# Mutating an antibody Fv against a bacterial VWA domain-containing protein

Target, a bacterial VWA domain-containing protein: MGENLEKKSRILVILSDGWEKGDVEMLKKQMIIFKKGFKKIIWLNPNLKYDNYEPLCMGMAAAMPYIDYFLPCHNLKNLEAFIEIIKKI

Starting Fv, with heavy (H:) and light (L:) chains each numbered sequentially: VH: QVQLVQSGSEVKKPGASVKVSCKASGYIFQLSPVSWVRQAPGQGLEWMGWILPATSETKYGNNLQGRVTVTTDTSTATAYMEVRSLTSDDTAVYYCARGAMSPDYKYFDVWGQGTLVTVSS VL: DVVMTQSPLSLPVTLGQPASISCRSSQSLLFSGVFSLLNWFQQRPGQSPRRLIYKASDRDSGVPDRFSGSGSGTTFTLKISRVEAEDVGIYYCMQHLRAPYTFGQGTKVEIK

The two are predicted to dock like this:
């Protein structure tokens, strides 16, 4: 009956442009599980610019409450910058 | 916990430049955009632009583009906003605020205390 | 640019009575048909803006439940169910769907 509650220390990085064809309820359930298991959830979107927030993806809207940082990642230089930040966590 | 602390007020003459600092603490500075907003005396709020520190990407508002530069120093978790070629119309309180990437709705949840910049001859 | 229009611009109210502020946008603020990227801020005299409401209707932590937001798309309302003396200030709506991000003109709330 008792569960071992360990201090969360891991950071989850998701690299995805969204999920138009996925099951929205399944994505939401998975994000809830991730929120319990990770200290931070960082979502990197390879096709996103700050001024173009019009993806036709209800899955993204459903996931947003569970994301700590939602960020564009357009190229390798962006990814390298994010990796350097994560290494210091 | 999360704080944005700005530099003190400034008095400038027309034609000069001003650089306002915004020191962040309590969150991962590099991963959240910093926006700048100004408010002239007795007037409303005007968004000036943002910068994402991790990538140095910027976006500026229409009215100040060309005279405004935003930068960051990630080693000190500090954002900067510079306005060049000041006129009396630039007299305002300048705010920094923590942004987020839309559709992330956590936009402008934390503001700095404001920096009064007075431009007078 | 998305134009945000508030009414009224001046709102004298009696303590304990309700207050209502309207905000209209020149374009829909709906993201993917799901939620509106519309914030409400309170600016007390001499202070920085404070976020009250996000996503048009969600109250920030620590904001009293007498504040409520409603509306979707292009038309939005902020209500104060029972005005208190500490509610004096200027209230702004703001859209952040499309840059440049824009504010309404502000509504000054005063006690009569």
């Amino acid at each position: 009956m008792g569960e071992n509650l360990e201090k969360k220390s891991r950071i989850l990085v998701i690299l995805s442009d969204g999920w138009e064809k996925g099951d929205v309820e399944m994505l939401k359930k998975q994000m809830i599980i991730f929120k319990k298991g990770f200290k931070k959830i960082i979502w990197l979107n390879p096709n996103l610019k700050y001024d173009n927030y019009e993806p036709l993806c209800m899955g993204m809207a459903a996931a947003m409450p569970y994301i700590d940082y939602f960020l564009p990642c357009h190229n390798l230089k962006n990814l390298e910058a994010f990796i350097e930040i994560i290494k210091k966590i | 916990q999360v704080q944005l602390v700005q530099s003190g007020s400034e008095v400038k003459k027309p034609g000069a430049s001003v650089k306002v600092s915004c020191k962040a603490s309590g969150y991962i500075f590099q991963l959240s955009p910093v926006s700048w907003v100004r408010q002239a005396p007795g007037q409303g709020l005007e968004w000036m632009g943002w910068i994402l520190p991790a990538t140095s990407e910027t976006k500026y508002g229409n009215n100040l583009q060309g005279r405004v530069t935003v930068t960051t120093d990630t080693s000190t978790a500090t954002a900067y906003m510079e306005v060049r070629s000041l006129t009396s119309d630039d007299t305002a309180v300048y705010y920094c605020a923590r942004g987020a990437m839309s559709p992330d709705y956590k936009y402008f949840d934390v503001w700095g205390q404001g920096t009064l910049v007075t431009v007078s001859s | 640019d998305v134009v945000m229009t508030q009414s009224p611009l001046s709102l004298p109210v009696t303590l304990g009575q309700p207050a209502s502020i309207s905000c209209r946008s020149s374009q829909s603020l709906l993201f993917s048909g799901v939620f509106s990227l519309l914030n409400w801020f309170q600016q007390r005299p001499g202070q920085s803006p404070r976020r009250l409401i996000y996503k048009a209707s969600d109250r920030d932590s620590g904001v009293p439940d007498r504040f409520s937001g409603s509306g979707s798309g292009t038309t939005f309302t902020l209500k104060i169910s029972r005005v208190e003396a500490e509610d004096v200030g200027i209230y702004y709506c703001m859209q952040h769907l499309r840059a440049p991000y824009t504010f309404g003109q502000g509504t000054k709330v005063e006690i009569k």

All structures and binding effects described here are computed, not measured.

## H:p.Ala100Pro and L:p.Val34Ile

Predicted affinity decreases with this pair. H:Pro100, in CDR-H3, only grazes target Tyr53, and L:Ile34 rests on target Ala61 as valine does. Nearby, H:Met101, H:Pro103 and H:Tyr105 lose packing on target Pro72, Tyr53 and Met64, respectively. Proline may distort the loop, though neither mutation is tested alone. The starting design remains the current lead.

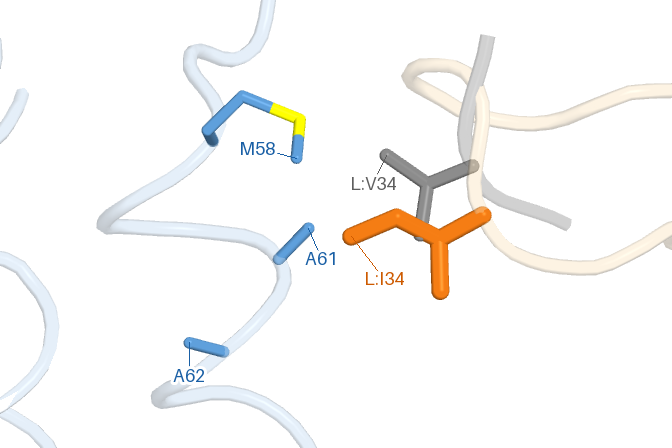
L:p.Val34Ile beside target Met58, Ala61 and Ala62, with the old side chain gray, the new one orange and the target blue. The close-ups each come from a single predicted structure, whose polar contacts are dashed; a bond that most other predictions lack is treated as absent in the text.

## H:p.Gln30Gly, H:p.Ser102Gly and H:p.Pro103Lys

Predicted affinity increases, and this variant becomes the current lead. H:Pro103 packs on target Tyr53, Met64 and Phe70; lysine instead forms backbone-to-backbone hydrogen bonds with target Met64 and Ile67 and a salt bridge with Asp68. Unlike proline, it has a backbone NH to donate, and H:Gly102 may help the loop turn. H:Gly30 gives up most of glutamine's contact with target Ile85. The gain belongs to the three together.

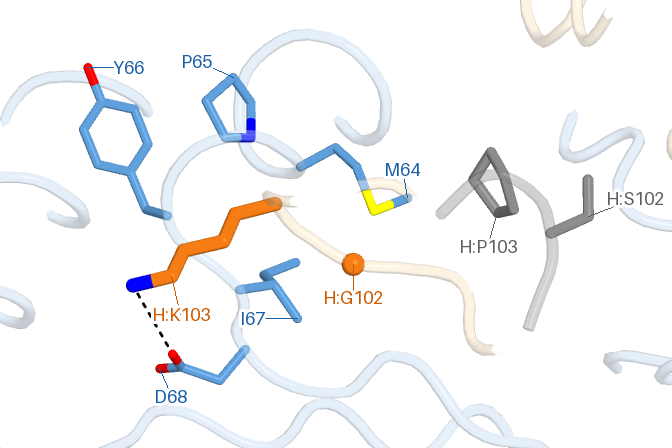
H:p.Pro103Lys and H:p.Ser102Gly near target Met64 to Asp68, with the old binder laid onto the new pose.

## H:p.Lys103Ser, H:p.Tyr105Phe and L:p.Phe35Tyr

This variant leaves predicted affinity about level and is not kept. H:Ser103 loses the salt bridge and the bond to target Met64 but retains the backbone bond to Ile67. H:Phe105 loosens on Met64, while L:Tyr35 adds a hydrogen bond to the backbone of target Ala61. Either the salt bridge matters little or the changes offset each other.

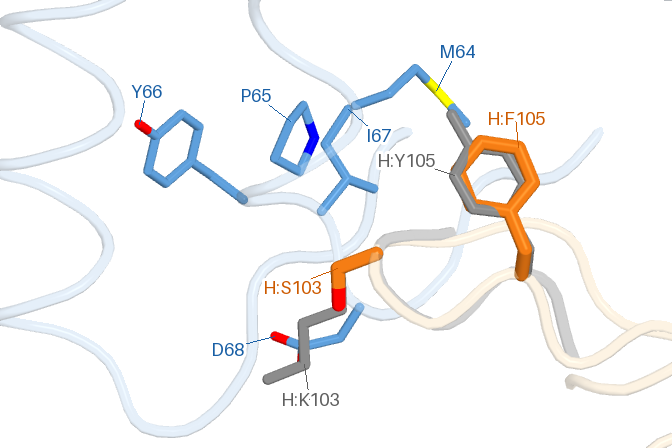
H:p.Lys103Ser and H:p.Tyr105Phe beside target Met64 to Asp68.

## H:p.Leu52Phe, H:p.Gly102Lys and L:p.Ser32Ala

A large decrease in predicted affinity follows, and the variant is dropped. No reliable complex emerges, so its contacts are unknown. In the current lead, H:Leu52 of CDR-H2 fits against target Pro72 and Phe82, while H:Gly102 and L:Ser32 only skim the surface. Crowding by phenylalanine or lysine is plausible but unproven.

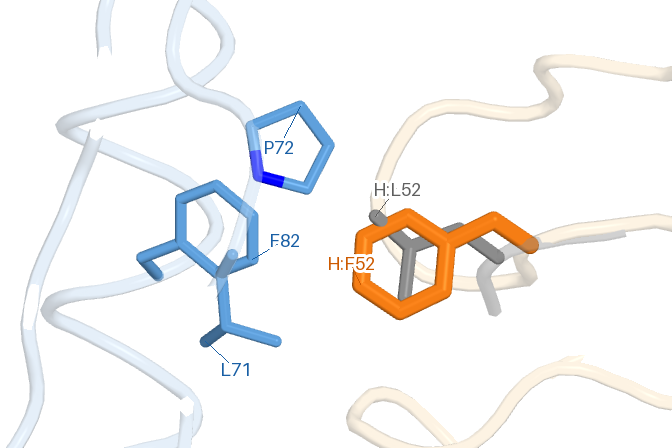
H:p.Leu52Phe with target Leu71, Pro72 and Phe82.

## L:p.Ala99Leu

Predicted affinity is essentially unchanged, so alanine stays. This CDR-L3 residue keeps its packing on target Asp51 and reaches Tyr50, but loses its backbone hydrogen bond to Asp51. The added nonpolar contact may simply balance that loss.

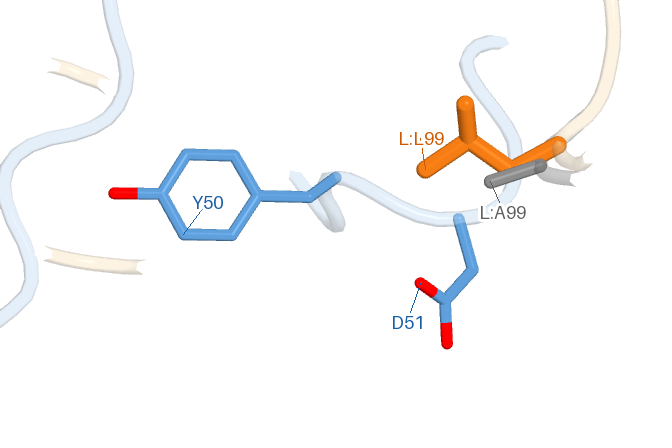
L:p.Ala99Leu next to target Tyr50 and Asp51.

## H:p.Ile28Thr and H:p.Glu57Lys

Here predicted affinity decreases sharply, and the current lead stands. H:Ile28 in CDR-H1 lies against target Lys40, Tyr69 and Ile89, whereas the smaller, polar threonine merely brushes Tyr69. H:Lys57 trades glutamate's hydrogen bond to target His74 for packing on Leu48 and His74. H:Leu52 and H:Thr55 also leave target Phe82, suggesting a weakened hold on this hydrophobic face.

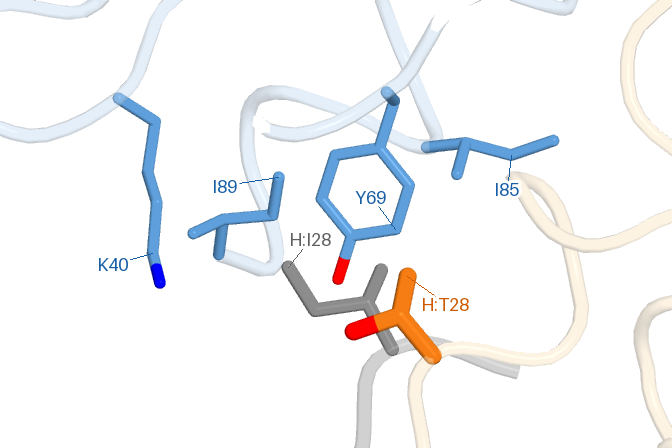
H:p.Ile28Thr among target Lys40, Tyr69, Ile85 and Ile89.

## H:p.Tyr105Phe

On its own, this mutation makes no appreciable difference to predicted affinity and is not adopted. Both rings pack on target Met64, so the hydroxyl appears dispensable.

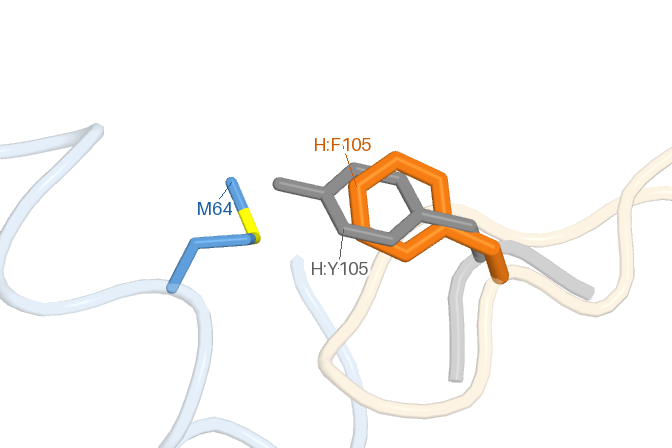
H:p.Tyr105Phe beside target Met64.

## H:p.Ala100Val, H:p.Lys103Pro and H:p.Tyr105Phe

Predicted affinity holds steady, as does the current lead. H:Pro103 exchanges lysine's polar bonds for packing on target Met64 and Phe70, and H:Met101 loses its backbone bond to Phe70. Meanwhile, H:Val100 reaches target Tyr50, and H:Lys106 and L:Ser32 bond to the backbone of target Asp68 and Leu56, respectively. CDR-H3 seems to have more than one workable arrangement, so lysine alone may not explain the earlier gain.

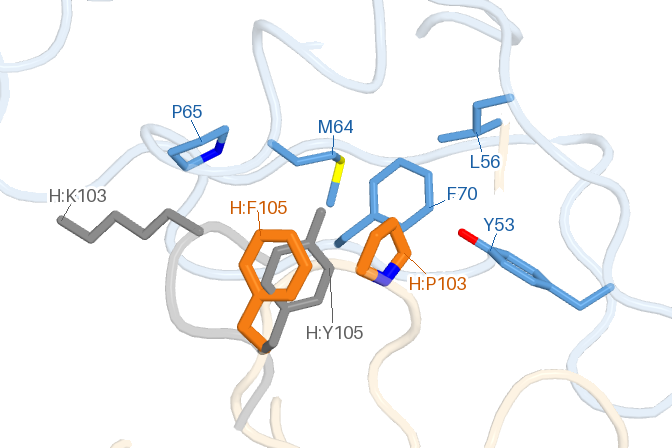
H:p.Lys103Pro and H:p.Tyr105Phe near target Tyr53, Met64 and Phe70, with the old binder laid onto the new pose.

## H:p.Ile28Phe, H:p.Leu31Phe and H:p.Tyr107Leu

Together these bring a steep decrease in predicted affinity and are discarded. The modelled binding mode is too uncertain to interpret. In the current lead, H:Leu31 nestles among target Tyr69, Leu71, Phe82 and Ile85, with H:Ile28 alongside, and rigid rings may not fit there. Removing the H:Tyr107 ring from target Tyr53 could also be responsible.

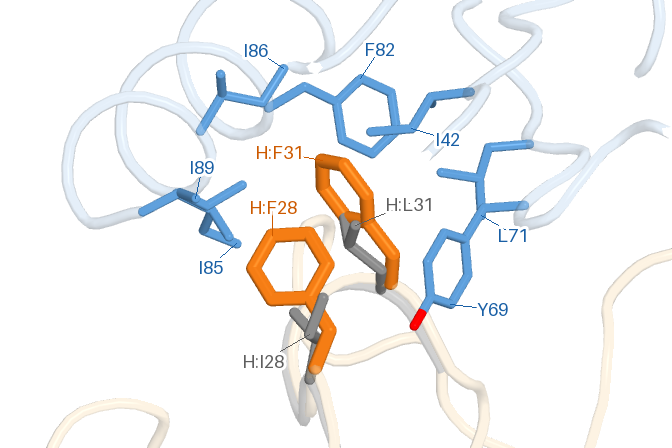
H:p.Leu31Phe and H:p.Ile28Phe by target Tyr69, Leu71, Phe82, Ile85 and Ile89.

## H:p.Gly30Arg, H:p.Tyr107Leu and L:p.Ser32Ile

Predicted affinity decreases greatly, and none of the three is kept. Again there is no trustworthy placement. Arginine adds bulk near target Ile85, and isoleucine does so near target Pro55, Cys57 and Ala61. H:p.Tyr107Leu is shared with the previous variant, which casts suspicion on it without isolating it.

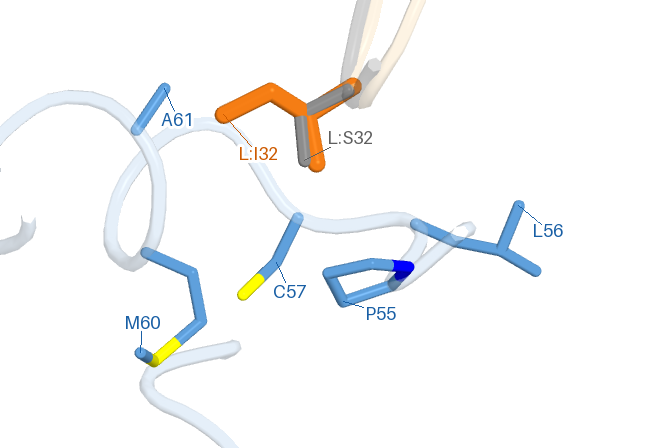
L:p.Ser32Ile near target Pro55, Cys57 and Ala61, with the variant laid onto the earlier design's pose.

## L:p.Ser32Gly and L:p.Phe35Tyr

With this CDR-L1 pair, predicted affinity increases, giving a new current lead. L:Gly32 touches the target as lightly as serine does, and L:Tyr35 sits more loosely on target Ala61 than phenylalanine. The new packing is elsewhere: L:Phe31 on target Ala61, L:Arg98 on Asn52 and H:Trp50 on Asp51, although H:Lys59 loses its salt bridge to Asp51. Glycine may let the loop settle, but its share cannot be separated from tyrosine's.

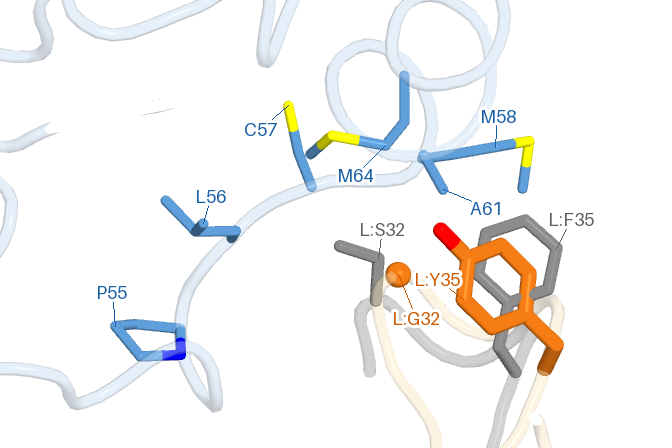
L:p.Ser32Gly and L:p.Phe35Tyr along target Pro55 to Met58, Ala61 and Met64.

## H:p.Pro33Tyr

This single mutation increases predicted affinity and joins the current lead. Proline in CDR-H1 scarcely reaches target Leu71, whereas tyrosine packs on Asp51 in a target loop. H:Lys103 also shows its backbone bond to target Met64 again. The larger ring probably fills unused space, and its hydroxyl suits polar surroundings.

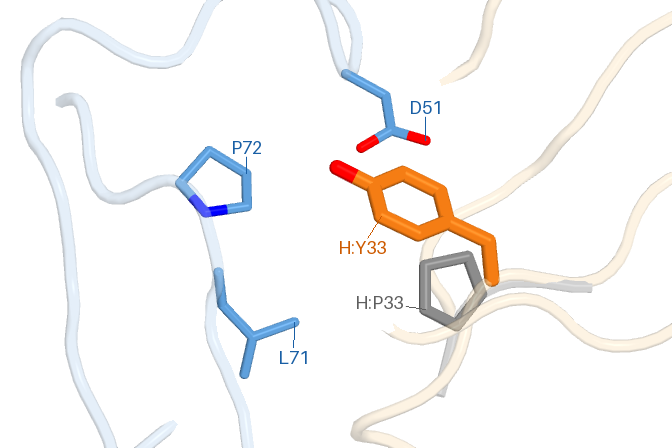
H:p.Pro33Tyr with target Asp51, Leu71 and Pro72.

## L:p.Phe31Leu

Little changes in predicted affinity, and phenylalanine is retained. Leucine keeps the contacts with target Tyr53, Leu56 and Ala61 but gives up Met60 and Met64. H:Ala100 and H:Tyr107 gain packing on target Tyr69 and Tyr53, respectively, perhaps compensating. This patch apparently accepts either hydrophobic side chain.

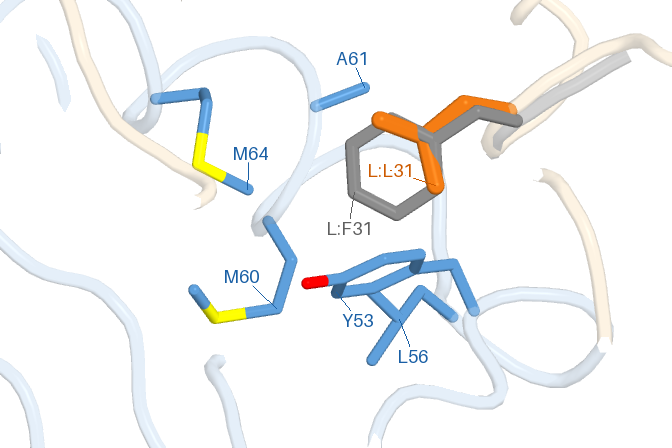
L:p.Phe31Leu among target Tyr53, Leu56, Met60, Ala61 and Met64.

## H:p.Met101Ile and H:p.Gly102Lys

The result is a decrease in predicted affinity, so both are set aside. H:Met101 spans target Tyr53, Met64 and Phe70 and bonds to the Phe70 backbone; the shorter, branched isoleucine keeps only the Phe70 packing. H:Lys102 makes no salt bridge with nearby target Asp68, and H:Lys103 loses its bond to Met64. Reduced reach and a stiffer loop could both contribute.

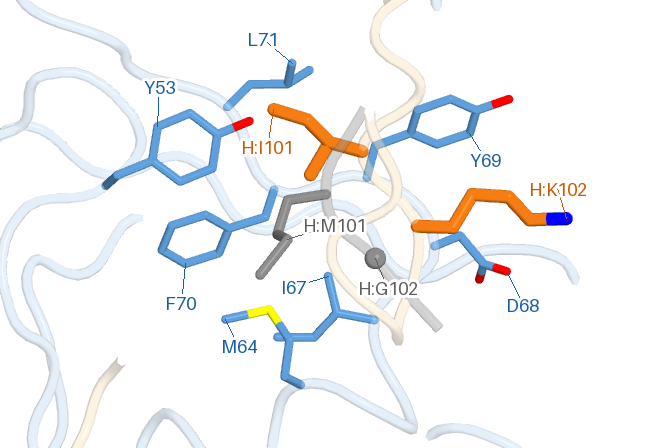
H:p.Met101Ile and H:p.Gly102Lys against target Tyr53, Met64 and Ile67 to Leu71.

## H:p.Leu52Ser and H:p.Tyr107Phe

Predicted affinity decreases by a wide margin, leaving the current lead in place. H:Ser52 keeps contact with target Pro72 but loses Leu71 and Phe82, as does H:Leu31 for the latter two. Lacking the hydroxyl, H:Phe107 cannot hydrogen-bond to target Asp51 and packs on Tyr53 instead. Hydrophobic packing and a polar anchor go together, so either loss may dominate.

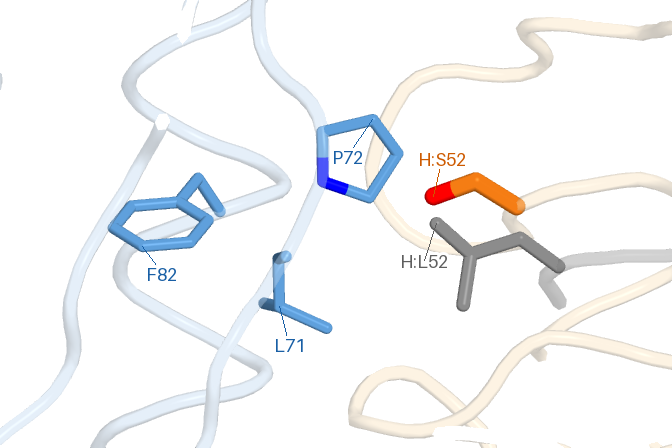
H:p.Leu52Ser facing target Leu71, Pro72 and Phe82.

## The resulting design

The best design carries H:p.Gln30Gly, H:p.Pro33Tyr, H:p.Ser102Gly, H:p.Pro103Lys, L:p.Ser32Gly and L:p.Phe35Tyr. Its predicted affinity is far above the start's, and its interface is confidently modelled.

Final Fv: VH: QVQLVQSGSEVKKPGASVKVSCKASGYIFGLSYVSWVRQAPGQGLEWMGWILPATSETKYGNNLQGRVTVTTDTSTATAYMEVRSLTSDDTAVYYCARGAMGKDYKYFDVWGQGTLVTVSS VL: DVVMTQSPLSLPVTLGQPASISCRSSQSLLFGGVYSLLNWFQQRPGQSPRRLIYKASDRDSGVPDRFSGSGSGTTFTLKISRVEAEDVGIYYCMQHLRAPYTFGQGTKVEIK

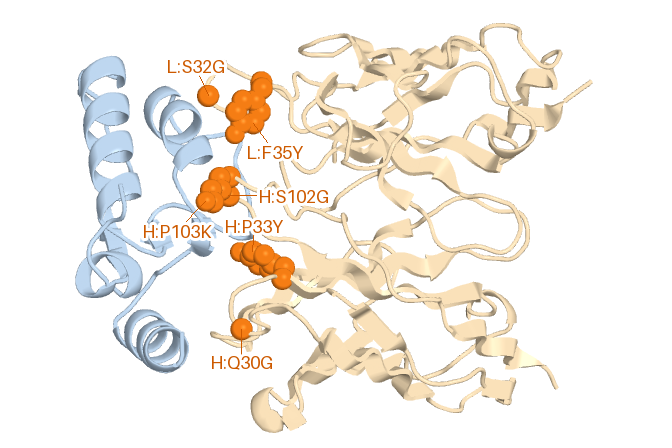
The final complex, with the target pale blue, the binder pale orange and side chains that differ from the start as orange spheres.

## What this target wants

On the hydrophobic face formed by target Tyr69, Leu71, Pro72, Phe82, Ile85 and Ile89, the predictions favor medium aliphatic side chains: H:Ile28, H:Leu31 and H:Leu52. Variants with polar or aromatic replacements there fare much worse, though all carry other mutations too.

Around target Tyr50 and Asp51, they favor aromatic residues. H:Tyr33 is the only gain traced to one mutation, and H:Tyr107 and L:Tyr101 hydrogen-bond to Asp51. Beside them, L:Arg98 pairs with target Glu54.

Target Tyr53, Met64 and Phe70 suit the long, flexible H:Met101, and the patch around target Leu56 and Ala61 takes phenylalanine or leucine at L:31. CDR-H3 backbone bonds to target Ile67 and Phe70 support the final pose, but H:103 and H:105 tolerate some change, and the salt bridge to Asp68 appears optional.

The predictions favor keeping glycine at H:30, H:102 and L:32. With the same caution about combined mutations, they argue against bulk at those positions, proline at H:100, lysine at H:57 and replacing H:Tyr107.